# Side-chain replacements in a minibinder against biotin carboxyl carrier protein

The target was the biotin carboxyl carrier protein of bacterial acetyl-CoA carboxylase.

Target sequence: MREWNLEDLKEIISLFSKSNLSELVIESGENKLILKRGDNVVNIISEKEVKKEQGEKESFVKEEEGVYITAPLVGVFYRSPAPGAPPFVEEGDLVEPGQTVCIIEAMKLMNEIKSHVRGRVKKILVDNGQAVEFGQKLFLIETDGNV

Starting binder sequence: GPKYSLEEFRRGAAEFNRVVAKYGVTEAQLRRMRVRPRPRSPSARRDAVYVRNMVLVRLIRRAYDQ

In silico complex, binder last:
């Protein structure tokens, strides 16, 4: 990764300063940029860091059986095709591959998100009207092995 | 609450989605860029997603544009 040019750094600081964030950490190659909000001060900390992936595994939860449906794009999450309409799915519902489970709206386009697995909706992890990021877990589907 | 409007968020999301598609950026590649905003409260989540998107767009352009 090449060093930040000055214009990039100014824009990143501007983005952070306008926001309602308490902290922004960016790790890019050997460099780490940390912006923190004190009362009225943005602190800039730049340090060189050599980071090695440790292969750390999450502690095990015995109910981690299932498959996540994740966001394939950024947008606003909706559980229904229209305001006041019933949700596509509820917790406890069975879903089939190809079945629409939600919408992610981006630029007035309603992107239907479909299940890629058969199973029961164990958890719905996002609230209606929430902003979602790329790769964010949306649903936990319990596949159970008895397809 | 959020300082960026819903309209600002939607425009940023569209730009992010366009850039990711243009360069074929994968989820794994995005995770390696390690951009971690912390909202002051749950109500600032939109700001966190927006700022992350805009920083990632800059990182992607630096990585793929010459």
């Amino acid at each position: 990764m090449r060093e930040w040019n000055l214009e990039d750094l100014k824009e990143i600081i501007s983005l952070f300063s306008k926001s309602n964030l308490s902290e922004l950490v960016i790790e890019s190659g050997e460099n780490k940029l940390i912006l923190k909000r004190g009362d009225n001060v943005v602190n800039i900390i730049s340090e060189k860091e050599v980071k090695k992936e440790q292969g750390e595994k999450e502690s095990f939860v015995k109910e981690e059986e299932g498959v996540y449906i994740t966001a394939p794009l950024v947008g606003v999450f909706y559980r229904s095709p229209a305001p006041g309409a019933p949700p596509f799915v509820e917790e406890g519902d069975l879903v089939e591959p190809g079945q629409t489970v939600c919408i992610i709206e981006a630029m007035k386009l309603m992107n239907e998100i479909k299940s890629h697995v058969r199973g029961r909706v164990k958890k719905i992890l996002v609230d209606n009207g929430q902003a979602v990021e790329f790769g964010q877990k949306l649903f936990l589907i319990e596949t159970d092995g008895n397809v | 609450g959020p300082k960026y409007s819903l309209e600002e968020f939607r425009r940023g999301a569209a730009e992010f989605n366009r850039v990711v598609a243009k360069y074929g950026v994968t989820e794994a590649q995005l995770r390696r860029m390690r951009v971690r905003p912390r909202p002051r409260s749950p109500s600032a989540r939109r700001d966190a997603v927006y700022v992350r998107n805009m920083v990632l767009v800059r990182l992607i352009r630096r990585a793929y544009d010459q």

Every structure and binding outcome described here was computed, not measured.

## 1. F16D/E27A/R40Q/V49Y

Binder Phe16 rested against target Val74 and Phe134, binder Glu27 against the same phenylalanine, and binder Val49 against target Ala131 and Glu133. The binder's Arg40 formed a backbone hydrogen bond with target Asn20. Predicted affinity was far lower than for the starting design, which remained the parent. The mutant could not be placed reliably. Putting a carboxylate on a hydrophobic patch was one plausible cause among the four replacements.

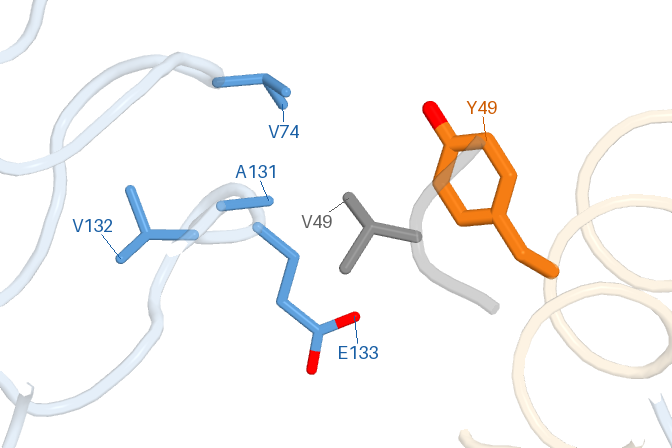
V49Y overlaid on the parent's pose near target Val74 and Ala131 to Glu133, with the old side chain gray, the new one orange and target residues blue. These views use one predicted model apiece and draw its polar contacts as dashes; a bond that most other predictions lack is treated as absent in the text.

## 2. L56H

Leu56, in the binder's third helix, had no persistent contact with the target. Predicted binding was stronger, and the mutant became the parent. His56 made no lasting contact either. Binder Arg10 gained a hydrogen bond to target Tyr78 while some hydrophobic packing was lost elsewhere, so the effect was presumably indirect.

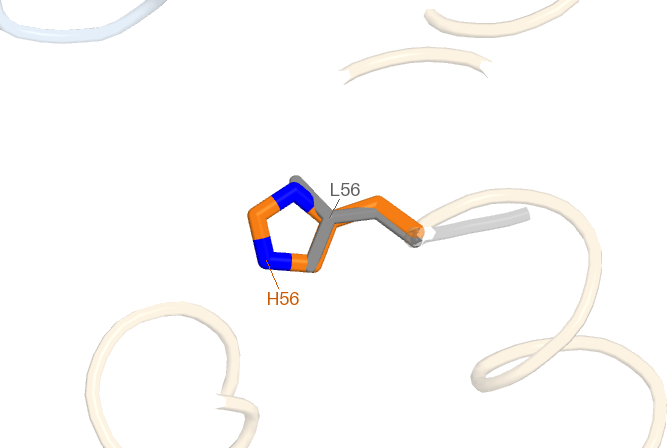
L56H, with no target residue close enough to be drawn.

## 3. Y4F/E7N/R34G/Y50L

Binder Tyr4 lay against target Lys18 and Ser19 and hydrogen-bonded to the target's Leu15 backbone. Binder Arg34 made a backbone hydrogen bond and a salt bridge with target Glu27, whereas binder Glu7 and Tyr50 only grazed the interface.

The set was predicted to stabilize the complex and was carried forward. Phe4 lost the hydrogen bond, and Gly34 kept only the backbone link. Binder Pro37 now reached target Leu24, and binder Arg45 bonded to the target's Ala131 backbone. The binder may have seated better, but no single replacement could be credited.

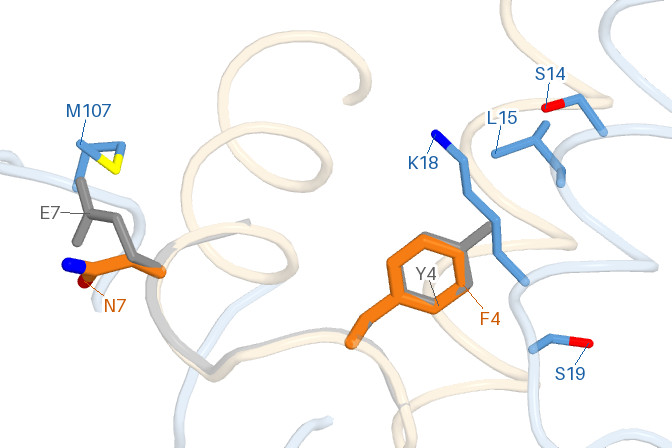
Y4F and E7N near target Leu15, Lys18, Ser19 and Met107.

## 4. N17Y/R46V/D47H/N53F

Binder Asn17 and Asp47 hydrogen-bonded to the backbones of target Val74 and Asn20, respectively. Binder Asn53 also touched target Val74, and binder Arg46 met target Ala131. The mutant suffered a large predicted loss and was dropped. No dependable binding mode emerged, perhaps because rings had replaced three compact polar groups.

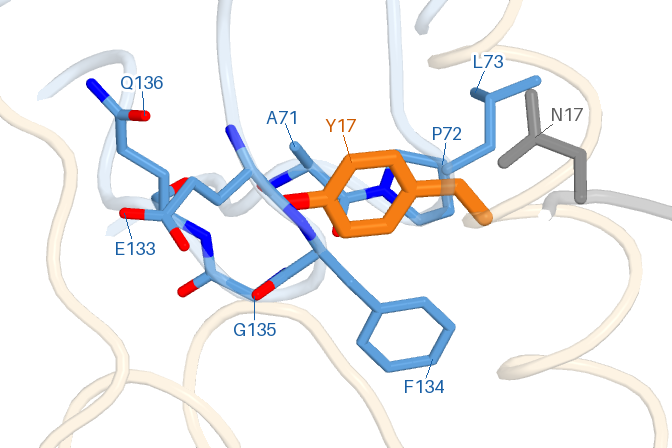
N17Y overlaid on the parent's pose near target Leu73 and Phe134.

## 5. F4Y/E27P/G34R/R36E

Binder Phe4 touched target Lys18 and Ser19, and binder Glu27 touched target Phe134. The backbones of binder Gly34 and Arg36 paired with target Glu27 and Val25, and Arg36 also formed a salt bridge to that glutamate. Predicted affinity was essentially unchanged, and the parent was kept. Tyr4 regained its hydrogen bond and Pro27 still met target Phe134. Glu36 lost the salt bridge, but both backbone links survived, suggesting that they mattered more than charge.

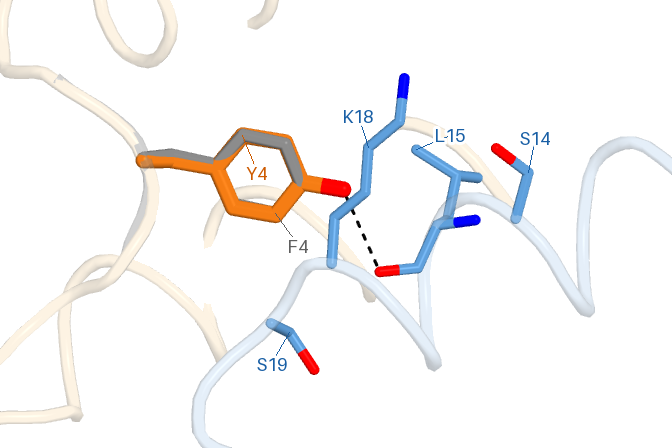
F4Y beside target Leu15, Lys18 and Ser19.

## 6. R38K

Arg38, on the binder's strand, paired through its backbone with target Ser22 and Glu23 and formed a salt bridge with the latter. Predicted binding stayed about level, so the replacement was not adopted. Lys38 preserved the pairing and packing without the salt bridge, which therefore appeared dispensable.

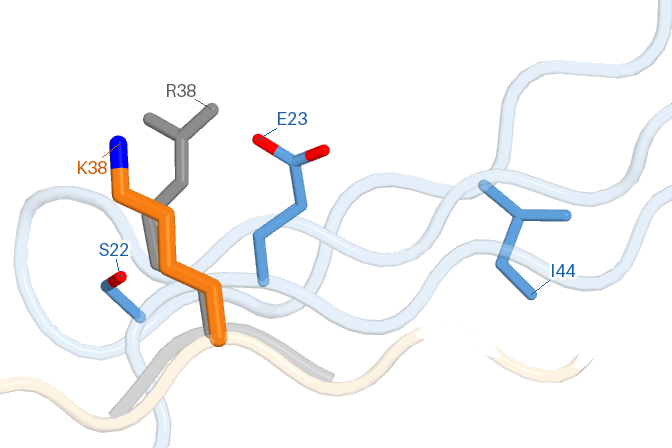
R38K beside target Ser22, Glu23 and Ile44.

## 7. R10I/M33W/V35F/V49F

Binder Arg10 engaged target Tyr78, Glu105 and Met107. Binder Val35 and Val49 rested on target Ile26 and Glu133, respectively, and binder Met33 skimmed the target's strand. These replacements were predicted to destabilize the complex severely and were rejected. The three aromatic residues each added packing, but Ile10 retained only target Met107. Extra bulk may have been a poor substitute for the arginine's hydrogen bond and salt bridge.

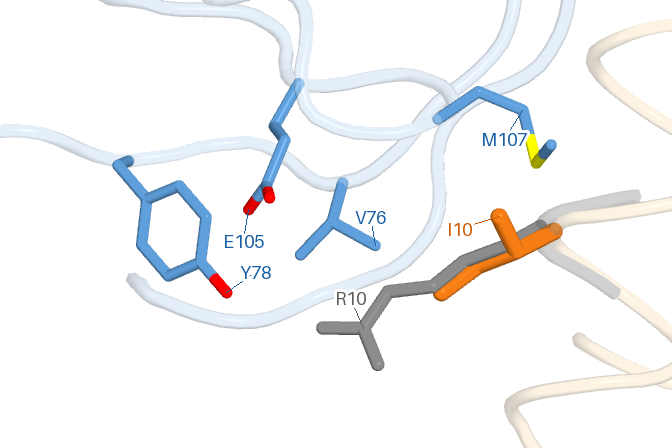
R10I near target Val76, Tyr78, Glu105 and Met107.

## 8. V25N/R40F/A44H

The binder's loop residues Arg40 and Ala44 both contacted target Asn20, while binder Val25 brushed target Phe134. Predicted binding was much weaker, and the parent stood. The mutant had no well-defined position on the target, possibly because two rings crowded the loop.

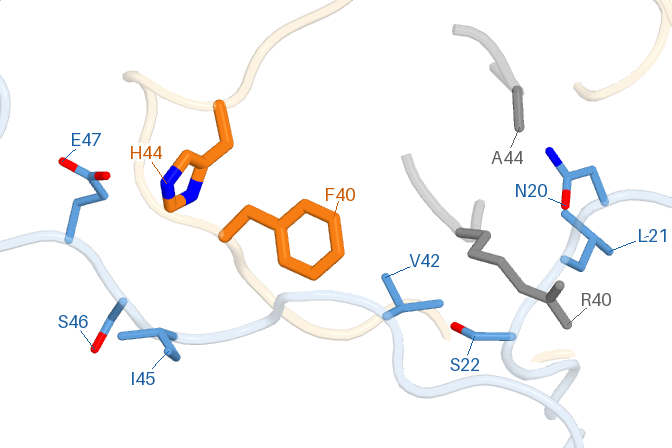
R40F and A44H overlaid on the parent's pose near target Asn20, Leu21 and Ser22.

## 9. F4Y

Binder Phe4, lying against target Lys18 and Ser19, was returned to tyrosine on its own. There was no appreciable predicted gain or loss, and Phe4 stayed. The hydroxyl again bonded to the target's Leu15 backbone, apparently to little benefit. Y4F was thus unlikely to explain the third mutant's predicted gain.

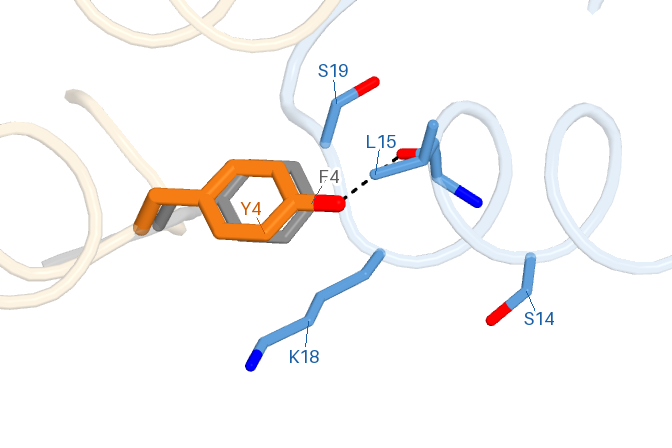
F4Y near target Ser14, Leu15, Lys18 and Ser19.

## 10. L30F/V49H/R62E

Binder Leu30 touched target Phe134, binder Val49 touched target Glu133, and binder Arg62 hydrogen-bonded to the target's Glu3 backbone. Predicted affinity was lower, and the mutant was set aside. Phe30 kept its partner, while Glu62 paired with target Arg2 but approached the like-charged target Asp8. His49 bonded to the target's Ala131 backbone as binder Arg45 lost its bonds there and to target Gln136. Either repulsion or displacement of Arg45 could have contributed.

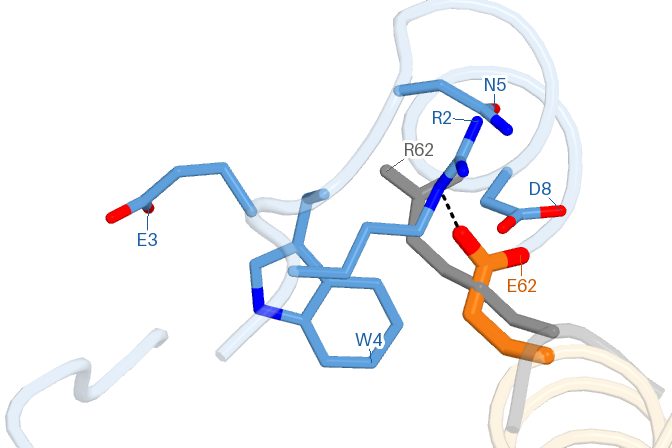
R62E among target residues Arg2 to Asn5 and Asp8.

## 11. F16W/P37Q/R38Y/R62Y

Binder Phe16 covered target Val74 and Phe134, and binder Pro37 covered target Leu21 and Leu24. Binder Arg38 paired with the target's strand, and binder Arg62 bonded near the target's N-terminus. A large predicted loss left the parent in place.

Trp16 kept both partners, although neighboring binder Asn17 stopped packing against target Val74. Gln37 lost target Leu24, Tyr38 preserved the strand pairing, and Tyr62 touched only target Arg2. Poorer hydrophobic fit was a possible explanation.

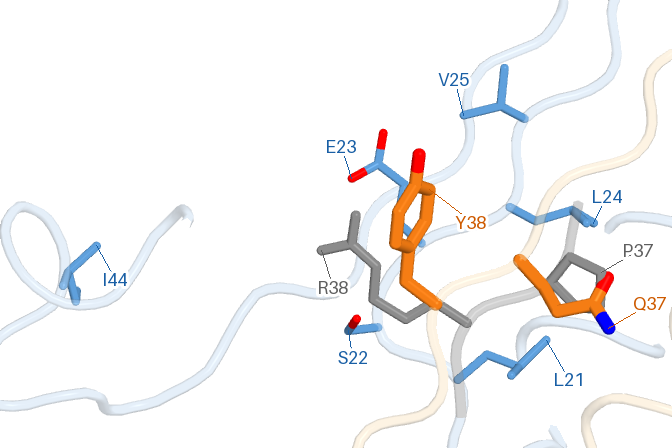
R38Y and P37Q along target residues Leu21 to Val25.

## 12. R38K/V49I/L59A

Binder Arg38 was paired with target Ser22 and Glu23, binder Val49 contacted target Glu133, and binder Leu59 lay against target Met1 and Trp4. Predicted affinity was higher, making this mutant the new parent.

Ile49 spanned target Ala131 to Glu133. Ala59 kept both partners, and binder Met33 and Val55 newly reached target Met1 and Trp4, respectively. Because R38K alone had been neutral, the benefit probably came from the slightly larger residue at 49, the smaller one at 59, or both.

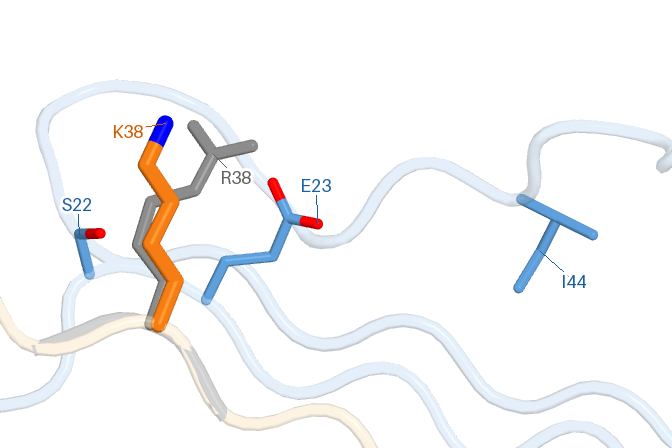
R38K alongside target Ser22 and Glu23.

## 13. D47N

Asp47, in the binder's third helix, touched target Ser19 and hydrogen-bonded to the target's Asn20 backbone. This single replacement made predicted binding far weaker and was not retained. Asn47 scarcely reached the target, and binder Gly1 and Lys3 also lost their hold on the same target loop. Since the two side chains are similar in size, the carboxylate, a stronger hydrogen-bond acceptor, probably helped organize this corner of the interface.

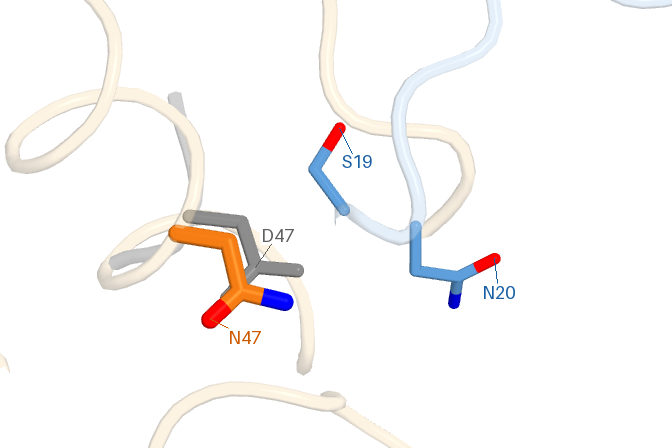
D47N beside target Ser19 and Asn20.

## 14. A14D/D47E/Q66T

Binder Ala14 sat against target Ala106 and Met107, binder Asp47 held target Ser19 and Asn20, and the binder's terminal Gln66 had no consistent partner. The combination was predicted to destabilize the complex, so the parent was unchanged.

Asp14 bonded to the target's Met107 backbone but left target Ala106. Glu47 kept the hydrogen bond but lost target Ser19, and binder Gly1 and Lys3 separated from target Asn20. Side-chain length at 47 may have mattered as well as charge, though its effect was not isolated.

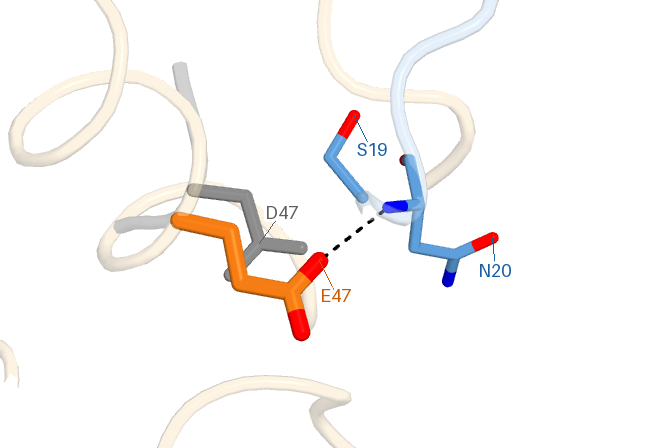
D47E next to target Ser19 and Asn20.

## 15. E27A/R45L/D47A/R52K

Binder Arg45 bonded to target Ala131, Glu133 and Gln136, and binder Arg52 shared the glutamate. Binder Glu27 touched target Phe134, and binder Asp47 bonded to target Asn20. Predicted affinity fell steeply, and the mutant was discarded. Ala27 and Lys52 preserved their contacts, but Leu45 met only target Gln130 and Ala47 hardly touched the target. Losing polar anchors at two sites was the likeliest reason.

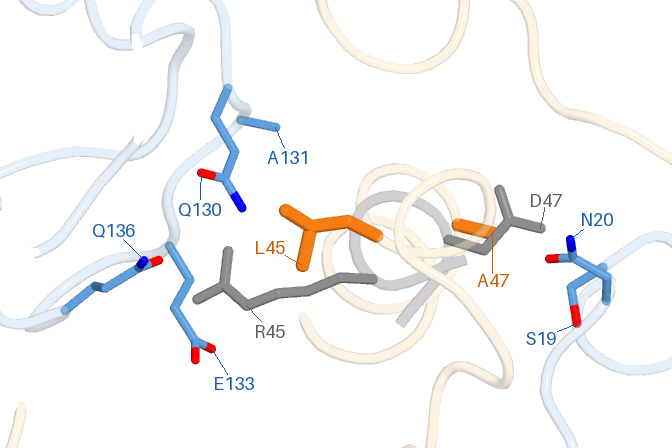
R45L and D47A near target Ser19, Asn20, Ala131, Glu133 and Gln136.

## 16. K3R/A13L/K38Q/A44L

Binder Lys3 and Ala44 both touched target Asn20, binder Ala13 faced target Val74, and binder Lys38 paired with the target's strand. The result was a large predicted loss, and the parent was retained. No credible complex was obtained. The two leucines may have overfilled spaces suited to alanine.

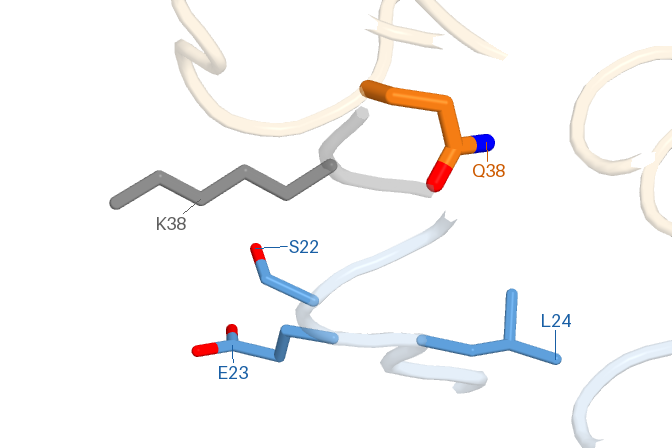
K38Q overlaid on the parent's pose beside target Ser22, Glu23 and Leu24.

## 17. R62S

Binder Arg62 contacted target Glu3 and Trp4 and formed a salt bridge with target Asp8, but it also lay near the positive target Arg2. Predicted binding was little affected, and the arginine was kept. Ser62 made no persistent contact, so the lost attraction may have been offset by relief of repulsion.

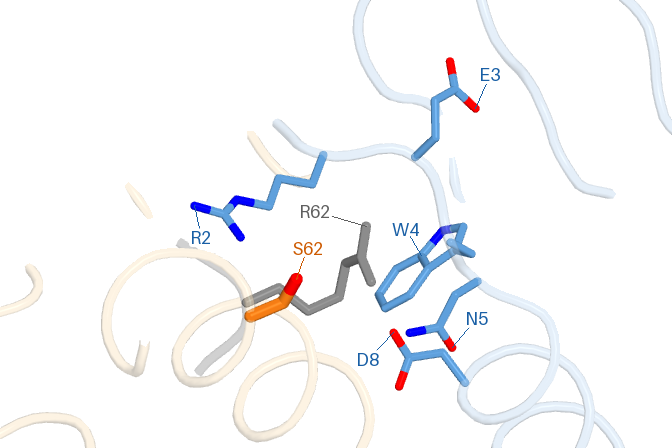
R62S near target Arg2, Glu3, Trp4 and Asp8.

## 18. F4P/N17E/M33D

Binder Phe4 lay on target Lys18 and Ser19, binder Asn17 bonded to the target's Val74 backbone, and binder Met33 touched target Met1. Predicted binding was far weaker, and none of the replacements was kept. The mutant's placement was unresolved. Removing the aromatic ring or introducing carboxylates beside hydrophobic residues could have been responsible.

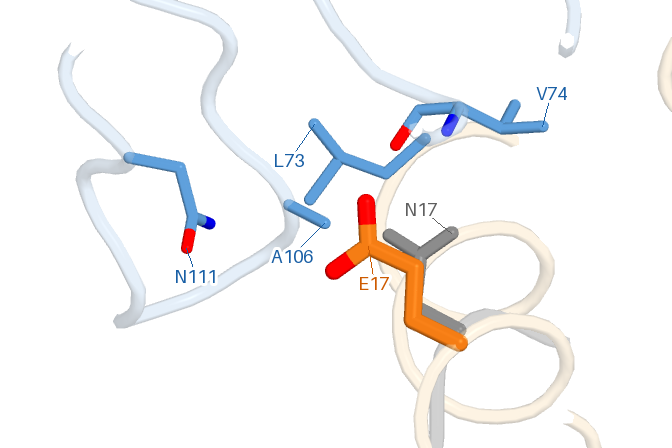
N17E overlaid on the parent's pose near target Leu73, Val74 and Ala106.

## 19. G1A/P37R/R46H/R52Q

Binder Gly1 bonded through its backbone to target Asn20, and binder Pro37 touched target Leu21. Binder Arg46 met target Ala131, and binder Arg52 formed a salt bridge with target Glu133. Predicted affinity was lower, leaving the parent unchanged.

Ala1 kept its bond, while His46 drew away from the target. Arg37 gained a salt bridge to target Glu133, but binder Arg45 lost its own and Gln52 offered only a hydrogen bond. The rearranged charges may have complemented the glutamate less well.

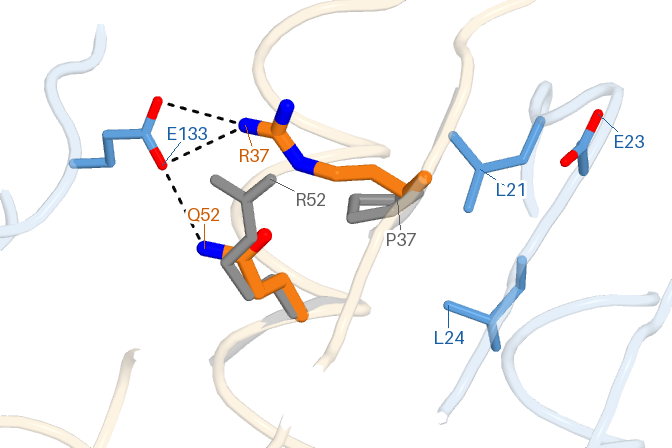
P37R and R52Q near target Leu21, Glu23, Leu24 and Glu133.

## Final design and the target's preferences

The best design was mutant 12, which carried Y4F/E7N/R34G/R38K/V49I/Y50L/L56H/L59A. Its interface was modelled with confidence, and its predicted affinity was far higher than at the start.

Final binder sequence: GPKFSLNEFRRGAAEFNRVVAKYGVTEAQLRRMGVRPKPRSPSARRDAILVRNMVHVRAIRRAYDQ

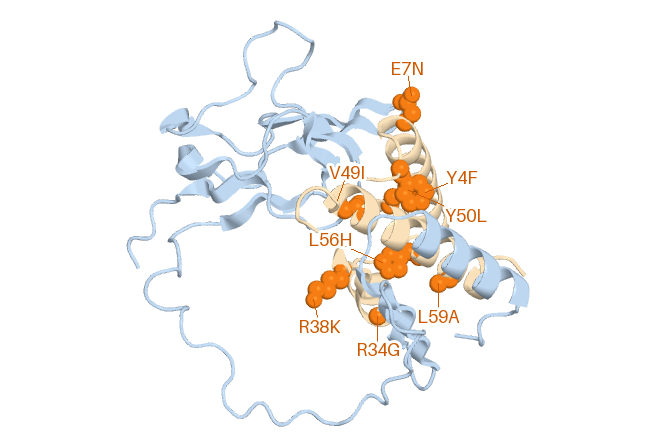
The final complex, with the target pale blue, the binder pale orange and side chains that differ from the start as orange spheres.

The predictions favored a binder whose residues 34 to 40 paired through the backbone with the target stretch from Asn20 to Glu27, with salt bridges along that strand apparently optional. The clearest side-chain preference was binder Asp47 against the target's Ser19–Asn20 loop: even asparagine gave a large predicted loss, and every other mutant altering it also fared worse.

Evidence from combined replacements was less direct. It favored hydrophobic packing by binder Phe16 on target Val74 and Phe134, by binder Ile49 on target Ala131 to Glu133, and by a small binder Ala59 near target Trp4. It also supported keeping binder Asn17 at the target's Val74 backbone, binder Arg10 at target Tyr78 and Glu105, and binder Arg45 and a positive residue 52 at target Glu133. Binder position 4 accepted phenylalanine or tyrosine, and Arg62 could give way to serine. The predictions argued against removing the polar anchors, enlarging binder Ala13 or Ala44, and placing carboxylates against the target's hydrophobic patches.